# An antibody interface with an EF-Tu-like domain

The starting design is an antibody Fv that sits across the strands and loops of its target, a translation elongation factor EFTu-like domain-containing protein. All structures and binding outcomes here are computed predictions, and none comes from an experiment.

Target sequence: MKEVEIGVVQDYFSRIGVAAIEITSGTLRVGDKVHFLGHTTDFTEEIKSMQIEHDEVDEAKAGDSVGIKVSDRVRANDKVFKVIEE

Starting design: VH: QVQLQQSGPRLVRPSQTLSLTCAISGDSISNRRASWSWIRQSPSRGLEWLGRTAYLFGWSDDYAVSVKSRITVNPDTSRNQFTLQLNSVTPEDTALYYCARVPFGPAGLVGAFDYWGQGTLVTVSS VL: QSALTQPASVSGSPGQSITISCTGTSSDVEGLDYLSWYQQHPDKAPKVLLYEVSKRPSGVSSRFSGSKSGNTASLTISGLQAEDQADYHCSSDTSKEGYVFGGGTKLTVL

Here is the predicted structure of the unmutated complex.
Amino acid sequence: MKEVEIGVVQDYFSRIGVAAIEITSGTLRVGDKVHFLGHTTDFTEEIKSMQIEHDEVDEAKAGDSVGIKVSDRVRANDKVFKVIEE
Amino acid sequence: QVQLQQSGPRLVRPSQTLSLTCAISGDSISNRRASWSWIRQSPSRGLEWLGRTAYLFGWSDDYAVSVKSRITVNPDTSRNQFTLQLNSVTPEDTALYYCARVPFGPAGLVGAFDYWGQGTLVTVSS
Amino acid sequence: QSALTQPASVSGSPGQSITISCTGTSSDVEGLDYLSWYQQHPDKAPKVLLYEVSKRPSGVSSRFSGSKSGNTASLTISGLQAEDQADYHCSSDTSKEGYVFGGGTKLTVL
Repeated sequence: MKEVEIGVVQDYFSRIGVAAIEITSGTLRVGDKVHFLGHTTDFTEEIKSMQIEHDEVDEAKAGDSVGIKVSDRVRANDKVFKVIEE
Repeated sequence: QVQLQQSGPRLVRPSQTLSLTCAISGDSISNRRASWSWIRQSPSRGLEWLGRTAYLFGWSDDYAVSVKSRITVNPDTSRNQFTLQLNSVTPEDTALYYCARVPFGPAGLVGAFDYWGQGTLVTVSS
Repeated sequence: QSALTQPASVSGSPGQSITISCTGTSSDVEGLDYLSWYQQHPDKAPKVLLYEVSKRPSGVSSRFSGSKSGNTASLTISGLQAEDQADYHCSSDTSKEGYVFGGGTKLTVL
């Protein structure tokens, strides 16, 4: 299983379970799997929805700040990898 | 150099709304590498985080459970400032109020309040 | 009651080292990997001393150091000076409630 780094966590909003992520390279789409990895963080999440400026979007690219619902806590500076199939 | 300058009234009557302003210089309220908090300090409860706003995937807010039904933190991008509104105050809301910044990014100050306003003592009494 | 517990006061003499503890008392602050420390002189706003347990921001003296063991973080001040007399606060992010502060510790320099 291979992964490519596509972003970094900016912040986490614990009451709504949303990670704010800056996309630093590549393209991220709804349906992709992402791996959050940091000092206190190691889990994979399937993207079911993304928001930019609180609007739902189907894709995000380098320079975008996106909101993604996550099942566990993330922290600022955690790395975000896109899981590449096969 | 980042500076946070507070303003607002020092006396508020019970049941009214407490409103304070924090003006930012040396940084932008829209900085995607920071969030902007209100914190208060009292002898009985010490330092108490109240809530924050941040410009990330849009403007997003986060509030302490103890005040979430009464609090709003509003950004004002045109004036580079943010405000605290705390509704329906009681004498238990008497405290020294601070605004503070929490940075994000390569500098690595994760979870730290690195710049603070000067503080505003707000008394809630008849 | 705060989820972070600090002693109410500590004291030391000039030139000595002292340590102030900060202990997590609930699962909401478990691990303390992102604990920060603040110094507050009378009538002044707090000033950050350490973040992520042991990291020092630029401009903070190396006399201030931090560590943790289990659910207790420690701030150590070596070479104690009169100017170190202040209140010291710890703070952590939480899993559910944003940020929390310890009750504060008054340091007296004898």

Residues are numbered sequentially along each chain, not by an antibody scheme. In CDR-H2, heavy L56 and F57 lie on the strands around target F13 and A20, while heavy R52 forms a salt bridge with target D11. The light chain meets the loops: light D33 rests against target H39 and T40, and light D93 pairs with target R73 and R75.

## CDR-H1 and the light-chain loops

The first candidate combines heavy R32Q, light D33I and light G98S, and predicted binding is stronger. In CDR-H1, glutamine gives up the salt bridge to target E53 and a backbone hydrogen bond to target Q10. In CDR-L1, isoleucine loses the hydrogen bond to target H39 but lies against target H39, T40 and now R75, suggesting that this patch accepts nonpolar bulk. Light S98 makes no lasting contact. All three mutations enter the working design, the baseline for comparison.

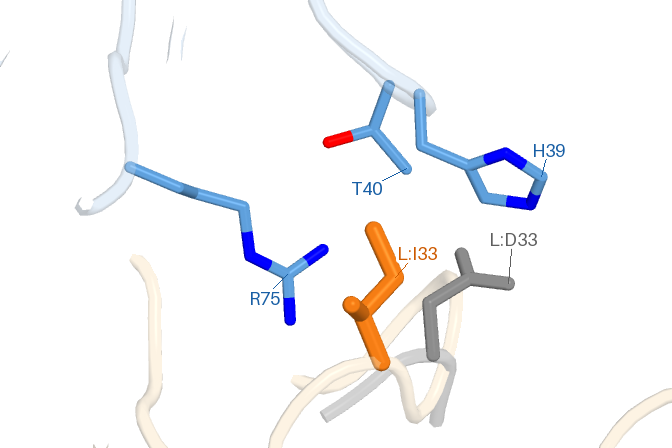
Light D33I beside target H39, T40 and R75, with the old side chain gray, the new one orange and the target blue. In every panel, a dashed line is a polar contact in that particular model; the text goes by what most predictions agree on, which may be fewer bonds.

## CDR-H2 on the strands, and the surrounding loops

With heavy F57T and light D93Q, computed binding goes down sharply. The phenylalanine covers target F13, V18, A20, Q51, H54, V66 and G67; the much smaller threonine keeps only Q51. Neutral glutamine in CDR-L3 loses the salt bridges to target R73 and R75, and the pose shifts. Either loss could be costly.

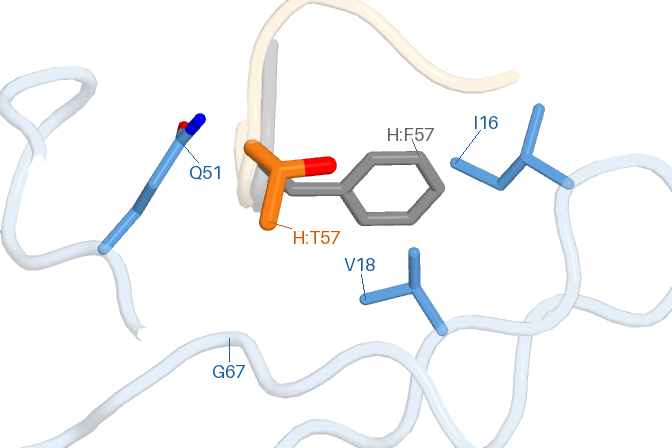
Heavy F57T near target V18, Q51 and G67, with the old binder laid onto the new pose.

Heavy L56V plus heavy G58E is strongly disfavored by the calculation. The antibody sits differently: valine meets target F13 and V18, whereas leucine reaches target Q10, D11, F13 and A20. Glutamate lies against target I16, replacing a glycine that skims target E53 and H54.

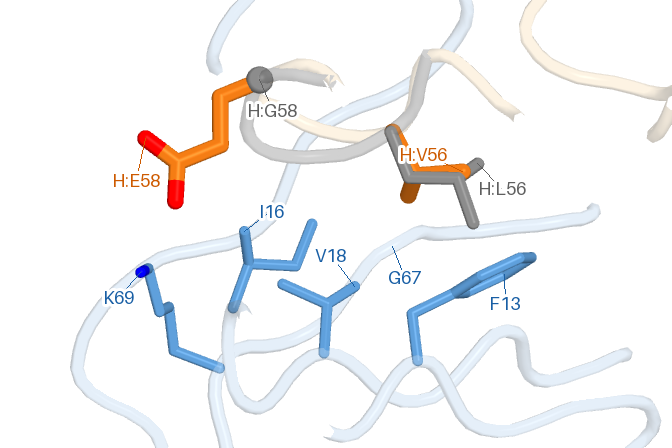
Heavy L56V and G58E near target F13, I16 and V18, with the old binder laid onto the new pose.

When heavy L56F, heavy F104L and light D93N come together, the modelled interface deteriorates greatly. The new ring reaches target V18 and G67 but leaves Q10 and D11 as the pose shifts. In CDR-H3, heavy L104 trades target V9, Q10 and A76 for D11. Light N93 resembles aspartate in shape but lacks the charge for its salt bridges.

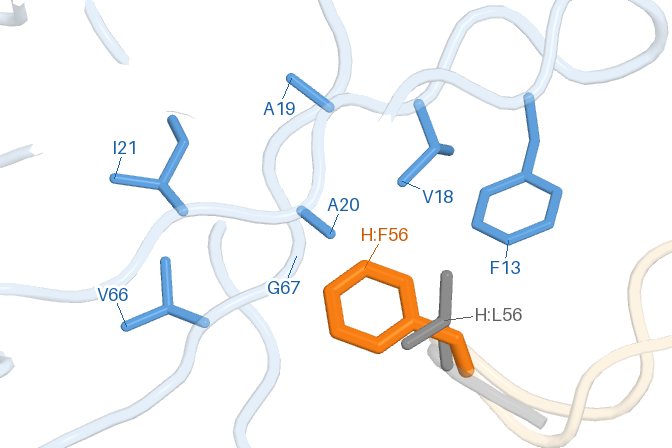
Heavy L56F near target F13, V18, A20 and G67, with the old binder laid onto the new pose.

Heavy Y55F with light Y34D gives weaker predicted binding. Without its hydroxyl, heavy F55 cannot hydrogen-bond to target E53, and it meets target H54 in a shifted pose. Light Y34 bonds to the backbone of target A76, which the shorter aspartate only grazes.

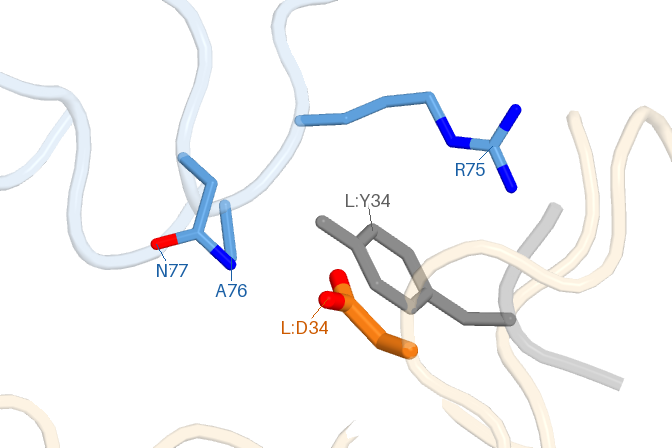
Light Y34D beside target R75, A76 and N77.

For heavy G58S and light L32Y, computed binding falls steeply. Neither original residue makes much contact; serine merely brushes target I16, and tyrosine loses a faint contact with target R75. Yet the pose shifts, drawing heavy L56 off target Q10 and D11. Loop shape may be the cause, since glycine permits backbone angles that other residues resist.

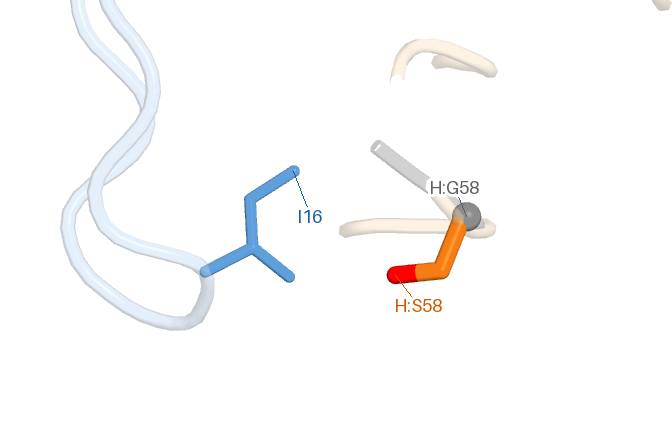
Heavy G58S near target I16, with the old binder laid onto the new pose.

Pairing heavy D61L with light D93N makes predicted binding much weaker. In the working design, heavy D61 forms a salt bridge with target R15, as light D93 does with target R73 and R75. Both replacements are uncharged, these bridges vanish, and the antibody adopts another pose.

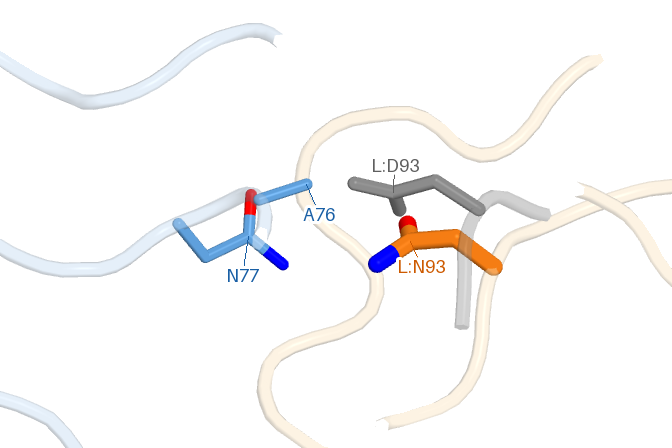
Light D93N near target A76 and N77, with the old binder laid onto the new pose.

Heavy G58E, now with light G31S, is heavily disfavored by the calculation. Light S31 grazes target T40 and R75 just as glycine does. The glutamate again settles on target I16, and in the shifted pose heavy Y55 bonds to target H54 instead of E53. Suspicion therefore falls on the heavy mutation.

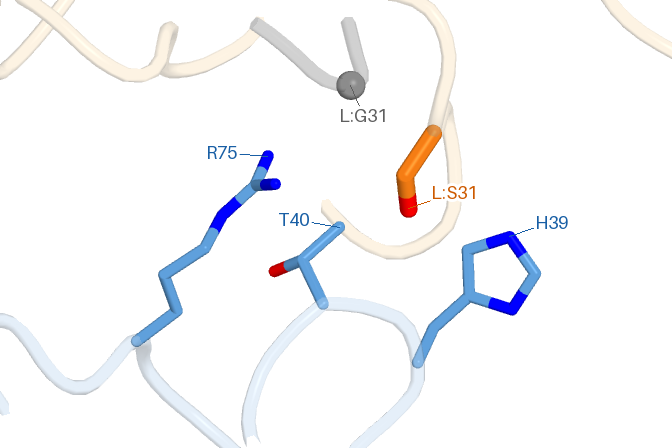
Light G31S beside target H39, T40 and R75.

A candidate carrying heavy R52N, A54L and G58R has far weaker predicted binding. It cannot be placed reliably, so its contacts are unknown. Asparagine probably cannot replace the hold of heavy R52 on target D11, Y12 and F13, and the other mutations add bulk at small CDR-H2 positions.

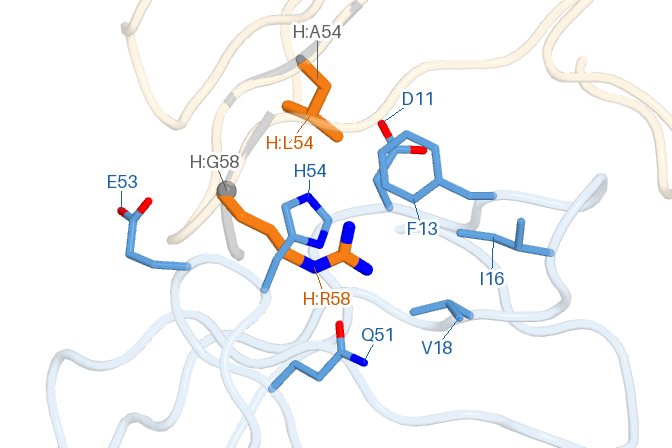
Heavy G58R and A54L near target F13, I16, E53 and H54, with the variant laid onto the earlier pose.

Under heavy R52G and F57P, the modelled interface deteriorates severely, again with no trustworthy placement. Glycine removes the charge facing target D11. Proline lacks both the aromatic ring and a backbone NH, which may upset the main-chain bonding to target E53 and H54.

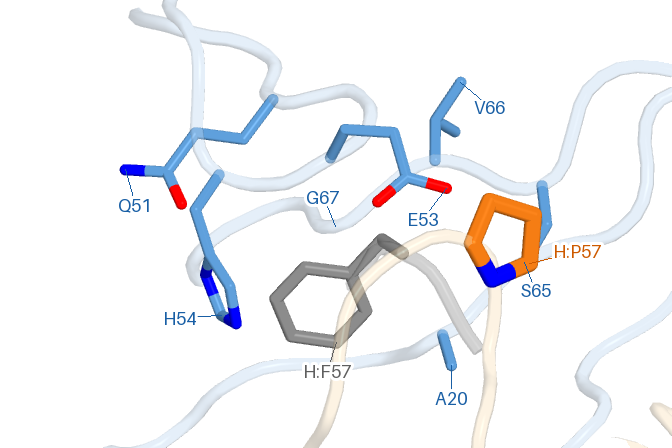
Heavy F57P near target A20, Q51, E53 and H54, with the variant laid onto the earlier pose.

Heavy G58N and V110S send computed binding far down. Asparagine only skims target Q51, and serine loses valine's faint contact with target A76 and N77. Meanwhile heavy F57 lets go of target F13 and H54, suggesting that the glycine beside it helps seat the ring.

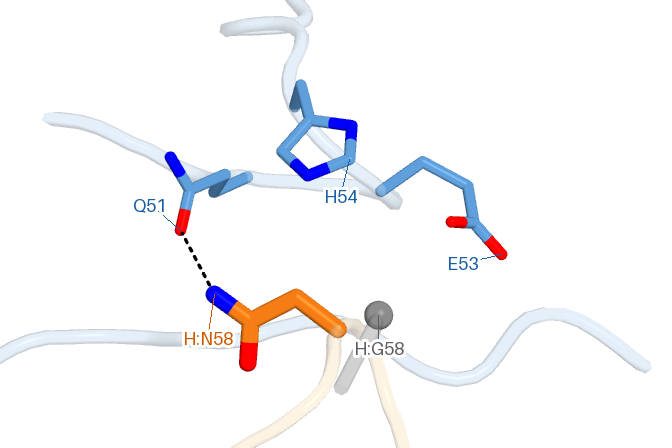
Heavy G58N beside target Q51, E53 and H54.

## The light chain and the loop around target R73

With light Y34H and T94E, predicted binding is weaker. Histidine loses tyrosine's hydrogen bond to the backbone of target A76, perhaps for lack of reach. Light E94 gains a backbone hydrogen bond to target R73, but its charge finds no salt bridge.

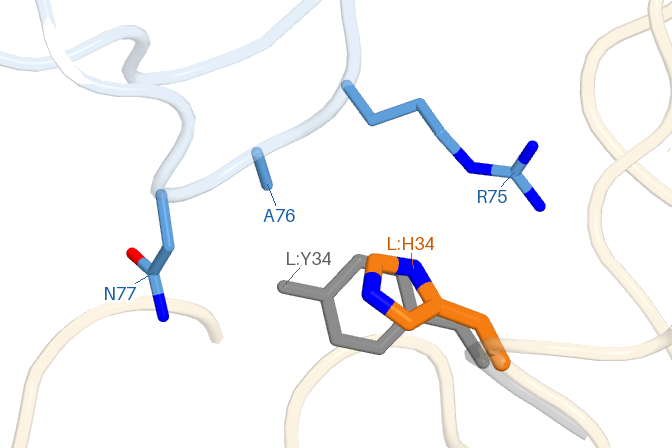
Light Y34H beside target R75, A76 and N77.

Heavy R52S alongside light S95K is strongly disfavored by the calculation. No dependable pose emerges, so whether lysine keeps serine's contact with target R73 is unknown. Every candidate that replaces heavy R52 ends this way, which points toward that arginine as an anchor.

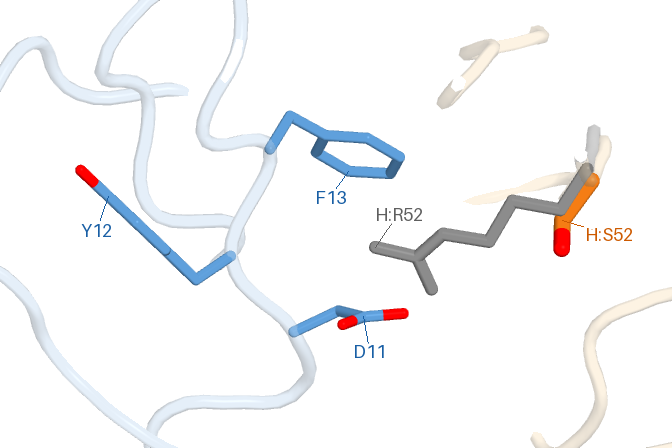
Heavy R52S near target D11, Y12 and F13, with the variant laid onto the earlier pose.

Given light G31N and S95R, the modelled interface improves. Light N31 turns glycine's glancing contacts into a close fit with target T40 and a backbone hydrogen bond to target R75. Light R95 stays against target R73 and adds a salt bridge to target D72, which may offset having like charges so close. Both mutations join the working design.

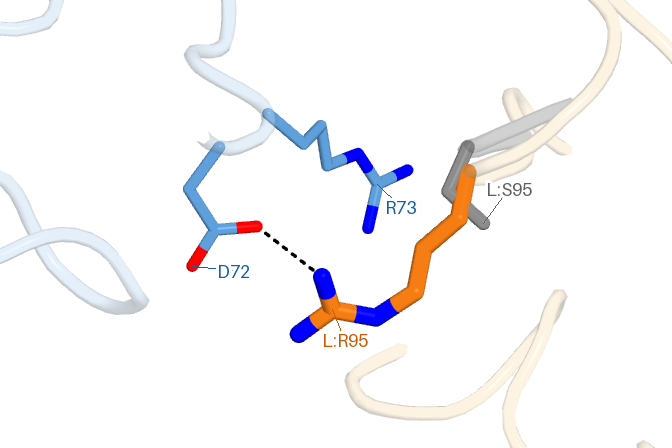
Light S95R beside target D72 and R73.

Light I33D, a reversion, together with light K96R leaves predicted binding much weaker. Arginine keeps lysine's backbone hydrogen bond to target S14. Aspartate still meets target H39 and T40 but not R75, and light N31 also loses its bond to R75. These modest changes implicate CDR-L1 without fully explaining so large a drop.

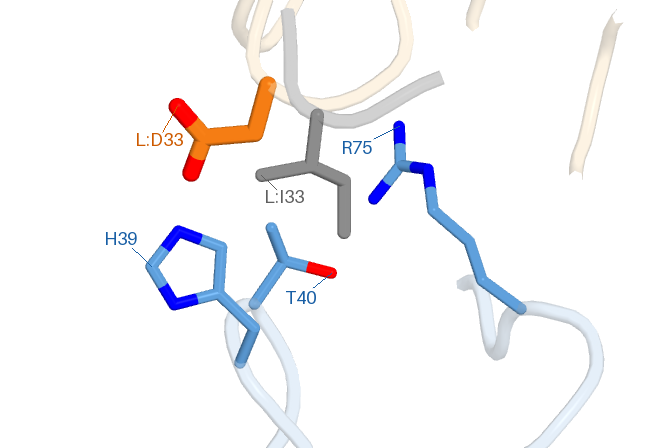
Light I33D beside target H39, T40 and R75.

## CDR-H3 between target D11 and A76

With heavy F104L and G111Y, computed binding goes up. Leucine keeps contact with target D11 and releases Q10. Where glycine has no lasting contact, tyrosine lies against target R75 and A76 and hydrogen-bonds to the A76 backbone, while light I33 comes off R75. The tyrosine plausibly drives the gain, though it is never tried alone. Both mutations are kept.

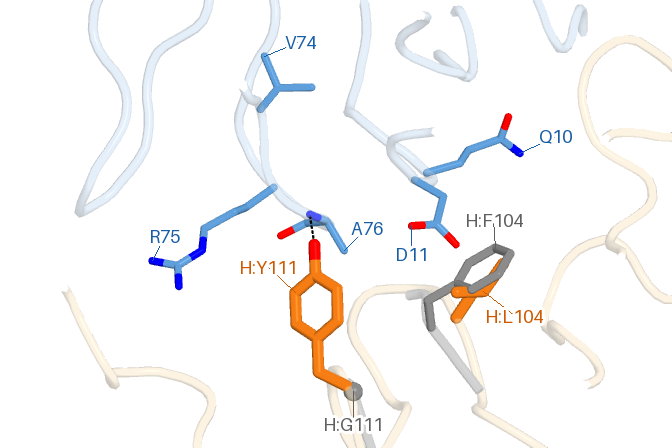
Heavy F104L and G111Y among target Q10, D11, R75 and A76.

## The whole interface

This working design is the best overall, with a confidently modelled interface and far stronger predicted binding than the start. It carries heavy R32Q, F104L and G111Y, and light G31N, D33I, S95R and G98S.

Final design: VH: QVQLQQSGPRLVRPSQTLSLTCAISGDSISNQRASWSWIRQSPSRGLEWLGRTAYLFGWSDDYAVSVKSRITVNPDTSRNQFTLQLNSVTPEDTALYYCARVPLGPAGLVYAFDYWGQGTLVTVSS VL: QSALTQPASVSGSPGQSITISCTGTSSDVENLIYLSWYQQHPDKAPKVLLYEVSKRPSGVSSRFSGSKSGNTASLTISGLQAEDQADYHCSSDTRKESYVFGGGTKLTVL

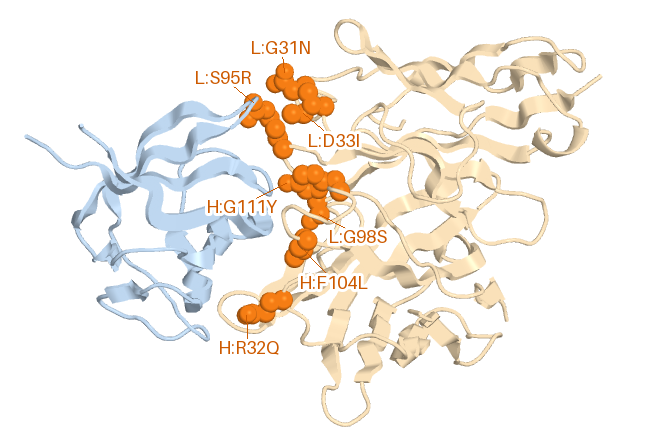
The final complex, with the target pale blue, the binder pale orange and side chains that differ from the start as orange spheres.

Because mutations always come in groups, preferences at single positions are inferences. On the strands around target F13, the predictions favor an aromatic ring at heavy 57, leucine at heavy 56 and glycine at heavy 58, with heavy Y55 offering a hydroxyl to target E53. Around this core they favor matched charges: heavy R52 with target D11, heavy D61 with target R15, light D93 with target R73 and R75, and light R95 with target D72. Near target T40, R75 and A76, they favor tyrosines at heavy 111 and light 34, a nonpolar side chain at light 33 and asparagine at light 31.

The predictions disfavor candidates that replace heavy R52, L56 or F57, add a side chain at heavy 58, neutralize light D93 or return an acid to light 33.